The target is an FCD domain-containing protein from Sphingomonadales, possibly a single domain of it: MASLATELPRQIQRVQEEVIPLYESLRGMPNVMVEPTIAMMKHACNEAIKAAASGDVIAMMRWHEELKGIEA

The starting binder is a nanobody of 122 residues, numbered sequentially rather than by an antibody scheme: QVQLVESGGGSAQPGGSLRLSCAVSGSNFSTLIMGWFRQAPGKQRELVARIYRVFGPKNYADSVKGRFTISRDNGWNTVYLQSNSLKPEDSAVYYCNVIVYDAAGREIQEYWGQGTQVTVSS

A model of the two together, with the target as the first chain:
């Protein structure tokens, strides 16, 4: 496993720049409700940023695992 | 191009079960949302169940909650509908519906299956 200090920012950037915008583009489709999913992704990114800033390794590991599971 | 292959339809007795499957094939795509709709004669097509890839949330029509379960394979290329405790009012043509991201064309596309008949005897 690459360093958590390197991998967590990489996953945050991927979700923020690749996955969230893709889901935002679904808003134009009829009968598709993506807002709860977008909110959950943004929350995970925010919590990961906070964990990294505070050096909370346990929280960093938790949110790294959550972000890795977000695929598009 | 993305292709959908539906299977598992047929006849059942009241209280019985059927498992519907929908395989999504093609290249350079990822599934974002998969689901099942149904349409009985003289009625509008209605959502039965839907699953979202990110975090995996599931939505069900009130009429099927507790009786139907939507699921998928690990690769997100096949969606299933386990239909238990079937009733005559569940009789309909069931359609697979998928929303995909086509990486080659960089666009979102919606696909519908051809429909599979489910008949529950009265």
């Amino acid at each position: 496993m690459a360093s958590l200090a390197t991998e967590l920012p990489r996953q945050i950037q991927r979700v923020q720049e690749e996955v969230i915008p893709l889901y935002e583009s679904l808003r134009g489709m009829p009968n598709v409700m993506v807002e709860p999913t977008i909110a959950m992704m943004k929350h995970a990114c925010n919590e990961a940023i906070k964990a990294a800033a505070s050096g909370d390794v346990i929280a960093m590991m938790r949110w790294h695992e959550e972000l890795k599971g977000i695929e598009a | 191009q993305v292709q959908l292959v539906e299977s598992g339809g047929g006849s059942a007795q009241p209280g019985g079960s059927l498992r519907l499957s929908c395989a999504v094939s093609g290249s350079n795509f990822s599934t974002l949302i998969m689901g099942w709709f149904r349409q009985a004669p003289g009625k509008q097509r209605e959502l039965v169940a839907r699953i979202y890839r990110v975090f995996g949330p599931k939505n069900y029509a009130d009429s099927v909650k507790g009786r139907f379960t939507i699921s998928r394979d690990n690769g997100w290329n096949t969606v299933y509908l386990q239909s238990n405790s079937l009733k005559p009012e569940d009789s309909a043509v069931y359609y697979c519906n998928v929303i995909v991201y086509d990486a080659a064309g960089r666009e979102i596309q919606e696909y519908w299956g051809q429909g599979t008949q489910v008949t529950v005897s009265s």

The site combines a largely hydrophobic helical surface (target L22, Y23, L26, T37, M40 and M41) with a loop around M29 to M33 and the tail from I70 to A72. The nanobody's CDR1 and CDR3 meet the L22 side, while CDR2 runs from the loop to the tail. All structures and binding effects described here are computed, and none has been measured. Each mutant is made from and compared with the current lead, initially the starting design.

V54->R/I108->Y ranks lower. In the current lead, V54 of CDR2 lies against target Y23, T37, M41 and I70, and I108 of CDR3 against L22 and L26. Charge and extra bulk may fit these nonpolar surfaces poorly, but the mutant has no reliable pose to show it.

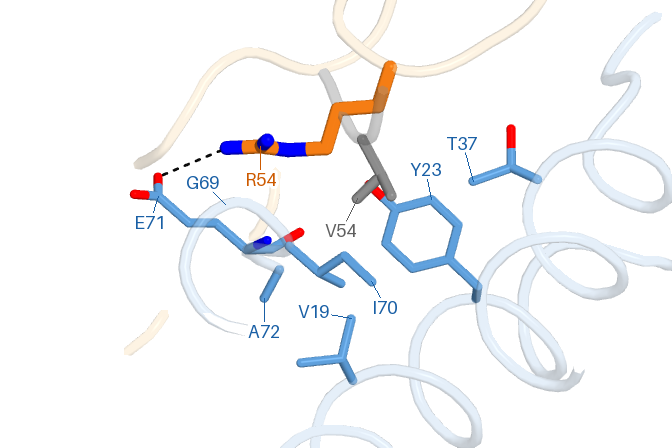
V54->R near target Y23, T37 and I70, with the old side chain gray, the new one orange and target residues blue. Only one of the repeated predictions is pictured each time, with dashes for its possible hydrogen bonds; some don't hold up in repeat predictions, and the text doesn't count them.

S30->G/R53->W gives a predicted loss. S30 of CDR1 only grazes target A72, whereas R53 of CDR2 forms a salt bridge with target E71 that tryptophan cannot make. That is the likelier cost, although the mutant's placement is uncertain.

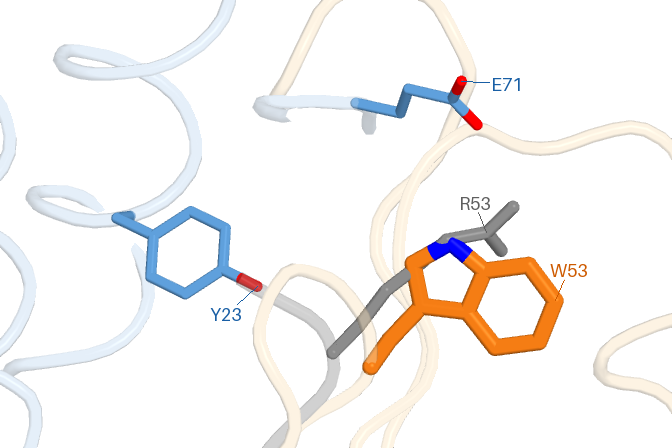
R53->W laid onto the earlier design's pose, beside target Y23 and E71.

Y101->L/I108->V is predicted to bind worse. Both original CDR3 residues rest on target L22, and I108 also on L26. Smaller side chains might cover these leucines less well, though no dependable pose emerges.

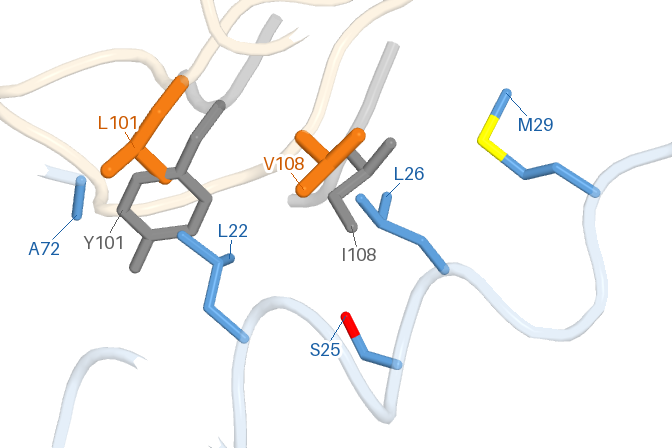
Y101->L/I108->V near target L22, L26 and M29.

F55->G is predicted to destabilize the complex, and its binding mode is unresolved. This single CDR2 edit removes a ring that lies across target T37, M40, M41 and I70, suggesting that the patch needs hydrophobic cover.

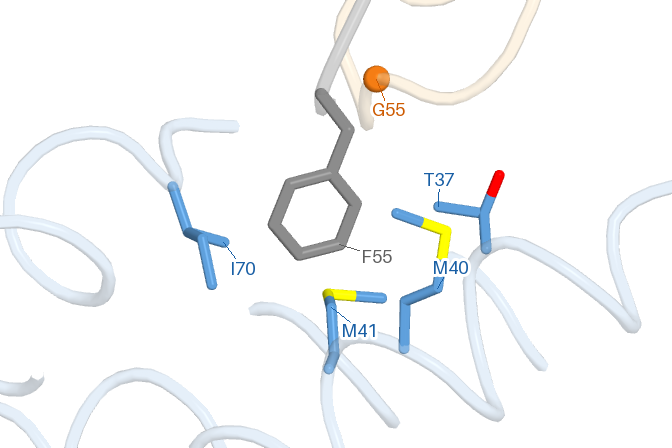
F55->G laid onto the earlier design's pose, facing target T37, M40, M41 and I70.

R50->K/Y101->M also ranks lower. R50 of CDR2 hydrogen-bonds to the backbone of target N31, and Y101 contacts target L22. Lysine keeps the charge and methionine is hydrophobic, but both change the shape; without a trustworthy pose, the cause stays open.

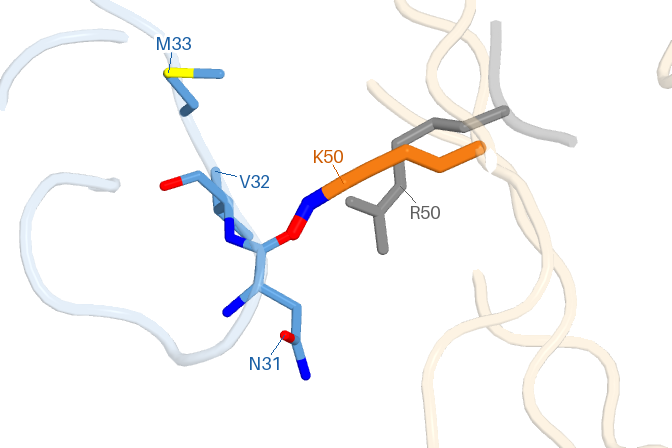
R50->K beside target N31, V32 and M33.

A103->R brings a predicted gain and becomes the current lead. The CDR3 alanine has no steady contact, and the arginine only brushes target A72. Attraction to the acidic tail is conceivable, but so faint a contact does not explain the result.

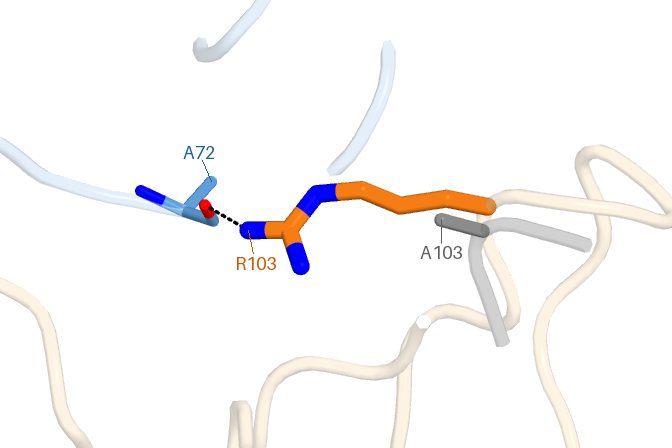
A103->R near target A72.

R50->H/K58->T is predicted to bind better and is carried forward. H50 keeps the hydrogen bond to the backbone of target N31 and also packs against that residue, as framework F37 and L47 now do, although binder L32 leaves target L26. The compact ring may let the target loop settle closer. Position 58 of CDR2 makes no steady contact in either form, but its contribution cannot be separated.

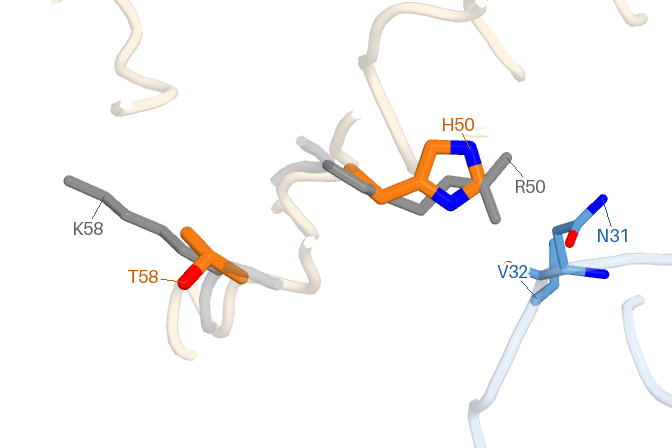
R50->H/K58->T with target N31 and V32.

F55->G, repeated on this lead, again gives a predicted loss. Glycine scarcely reaches target T37 and M40 and loses M41 and I70, while the backbone of binder V54 gives up a hydrogen bond to target Y23. New contacts from binder L32 and P57 apparently cannot replace the ring.

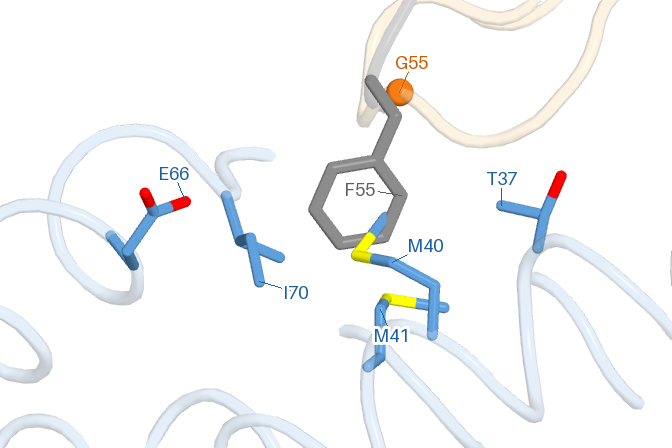
F55->G facing target T37, M40, M41 and I70.

T31->I/P57->I ranks higher and becomes the current lead. P57 of CDR2 barely meets target T37, whereas I57 packs on both T37 and M40, plausibly extending the hydrophobic cover of that helix even as F55 leaves T37. Position 31 has no steady contact before or after, yet CDR1 shifts: L32 trades target A72 for Y23 and L26, and S30 settles on A72. Either edit may contribute.

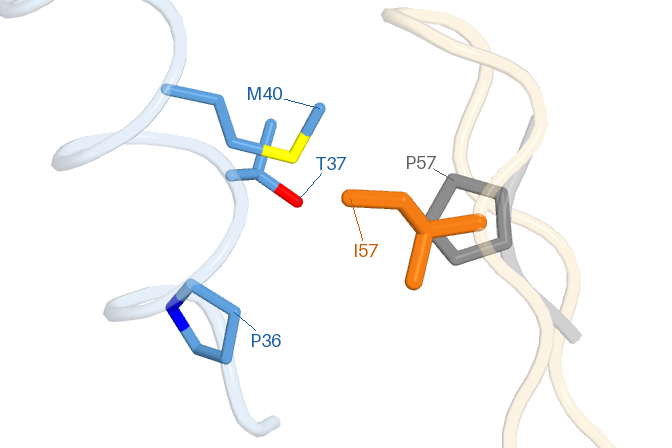
P57->I beside target P36, T37 and M40.

R53->E/I57->L is predicted to bind far worse. L57 retains target T37 and M40 and adds P36, but E53 replaces the salt bridge to target E71 with two neighboring negative charges. Repulsion is the more probable cause.

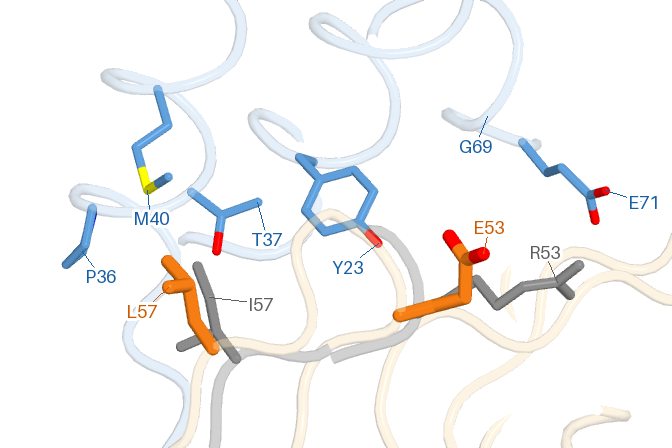
R53->E/I57->L with target E71, P36, T37 and M40.

I33->K/I108->S produces a large predicted loss. Both isoleucines pack on target L26, and I33 of CDR1 also on V32. Their polar replacements barely reach the target, and binder H50 loses its packing on N31 and V32. This side of the site appears to need nonpolar partners.

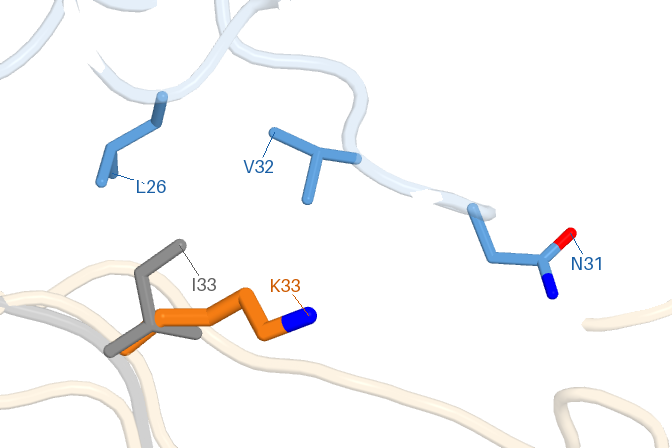
I33->K near target L26, N31 and V32.

Y52->V/V54->L ranks about level with the current lead, which stays. In CDR2, V52 contacts target T37 but loses the tyrosine's packing on M33 and V34 and its hydrogen bond to the M33 backbone. L54 keeps the valine's packing partners without the backbone bond to target Y23. New contacts, including H50 on target M33 and a bond from R53 to the E71 backbone, may compensate.

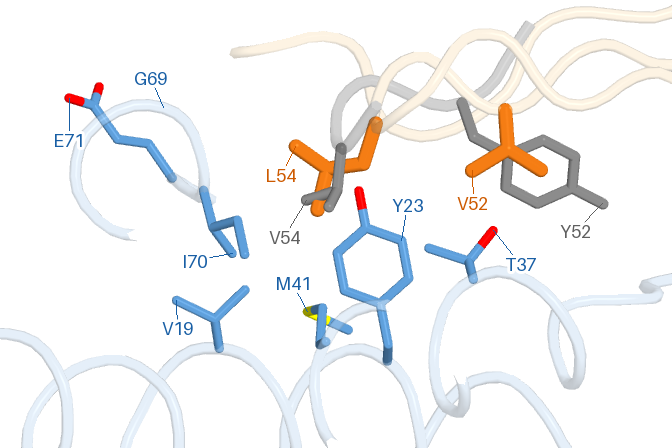
Y52->V/V54->L near target Y23, T37, M41 and I70.

S30->A leaves predicted binding essentially unchanged and is not retained. Both residues rest on target A72, so the serine hydroxyl seems dispensable.

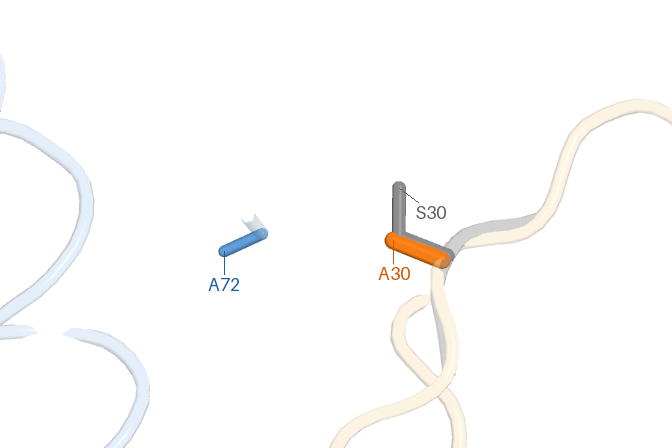
S30->A beside target A72.

F55->W/Y101->R ranks far lower. W55 keeps target M40, M41 and I70, adds A44 and G69, and hydrogen-bonds to the E66 backbone. R101 stays on target L22 and bonds to the A72 backbone. These additions do not explain a loss. Charge beside L22 or strain from the larger ring may be responsible, and binder L32 and I33 do lose target Y23 and V32, respectively, as packing partners.

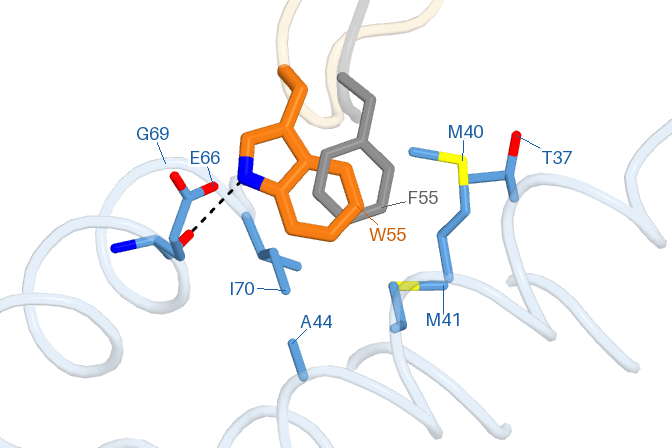
F55->W among target M40, M41, A44, E66 and I70.

S30->G/L32->F is predicted to destabilize the complex strongly and cannot be placed with confidence. In the current lead, S30 meets target A72, while L32 packs on target Y23 and L26 and bonds to Y23 through its own backbone. Phenylalanine may crowd that space, or glycine may loosen CDR1.

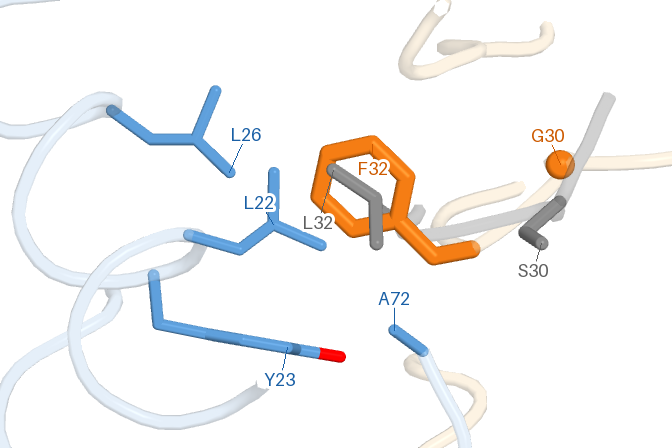
S30->G/L32->F near target L22, Y23, L26 and A72.

M34->L makes no appreciable difference to the ranking and is set aside. Neither CDR1 side chain steadily contacts the target, consistent with a tolerated swap, although binder L32 picks up target L22.

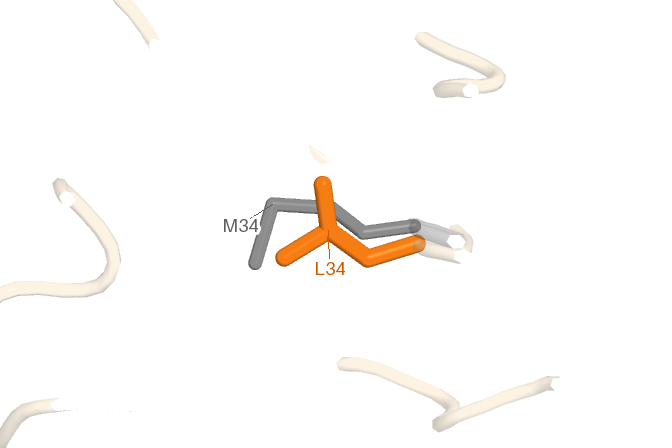
M34->L, with no target residue close enough to be drawn.

S30->D/F55->S incurs a large predicted loss, with no reliable pose. Serine removes the ring from target M40, M41 and I70, echoing the glycine mutants. Aspartate, replacing the serine against target A72, may also be repelled by the acidic tail.

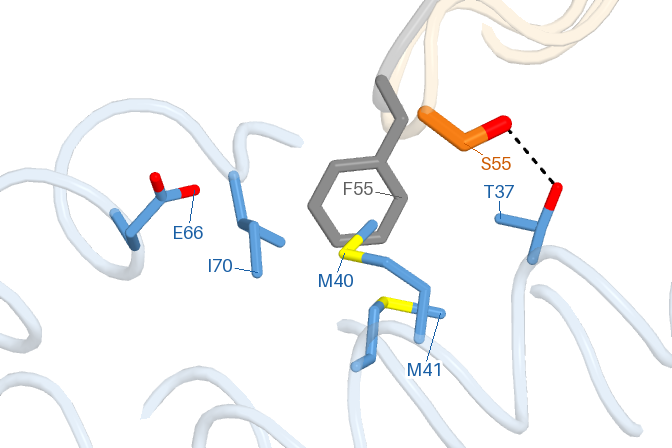
F55->S facing target M40, M41 and I70.

H50->R/T58->K, which restores both starting residues, is predicted to bind much worse. R50 keeps the hydrogen bond to the target N31 backbone but lacks the histidine's packing on N31 and V32, and position 58 still makes no steady contact. Close fit against the loop therefore seems to matter beyond the bond itself, though the edits again come as a pair.

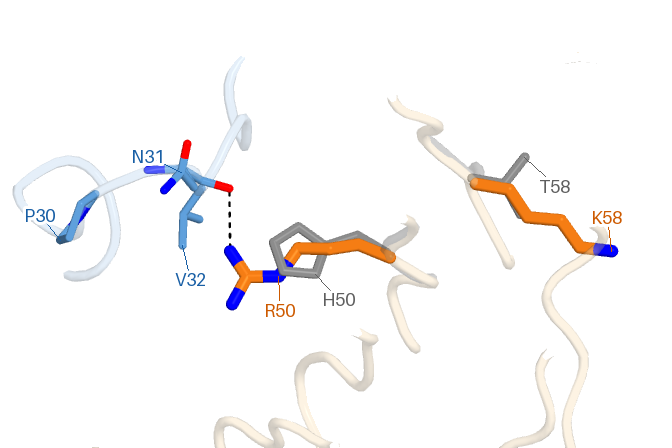
H50->R/T58->K with target P30, N31 and V32.

L32->I/I108->V ranks lower. I32 keeps target Y23 and gains L22, but loses L26 and the backbone bond to Y23. V108 still contacts target L26, while binder I33 slips off it. Thinner cover of L26 may account for the result.

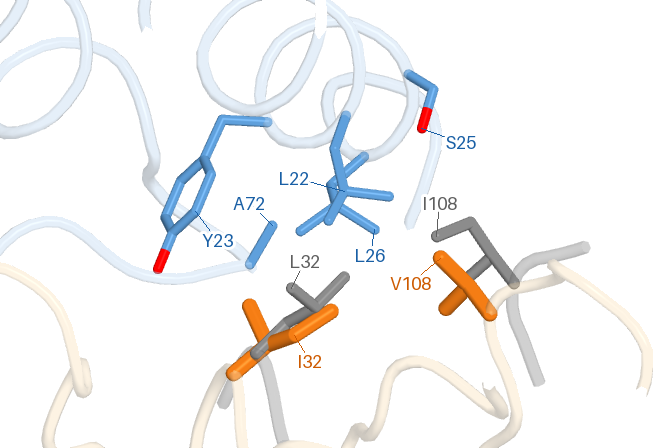
L32->I/I108->V near target L22, Y23 and L26.

The best design overall carries T31->I/R50->H/P57->I/K58->T/A103->R, ranks far higher than the start and has a confidently predicted interface: QVQLVESGGGSAQPGGSLRLSCAVSGSNFSILIMGWFRQAPGKQRELVAHIYRVFGITNYADSVKGRFTISRDNGWNTVYLQSNSLKPEDSAVYYCNVIVYDRAGREIQEYWGQGTQVTVSS

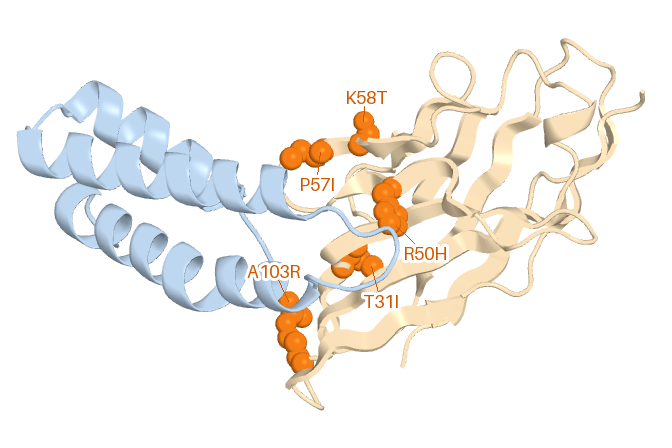
The final complex, with the target pale blue, the binder pale orange and side chains that differ from the start as orange spheres.

The predictions favor a binder that covers the target's helices with well-fitting hydrophobic side chains. F55 on target M40, M41 and I70 has the most direct support, flanked by I57 on T37 and M40 and an aliphatic residue at 54 against Y23. On the other side, binder L32, I33 and I108 cover target L26, with Y101 on L22 and I99 on M29. At the edges, the favored residues are H50 against the target's N31 loop, paired with T58, and a positive R53 opposite E71. R103 helps the ranking for reasons the contacts leave unclear, and I31 is supported only alongside I57.

Alanine at binder position 30, leucine at 34 and the pair V52/L54 appear tolerated. The predictions argue against stripping the side chain from 55 and, on the evidence of paired edits, against a negative charge at 53, a long basic residue at 50, polar residues at 33 and 108, and reshaping L32 or Y101. Added contacts alone do not ensure better predicted binding.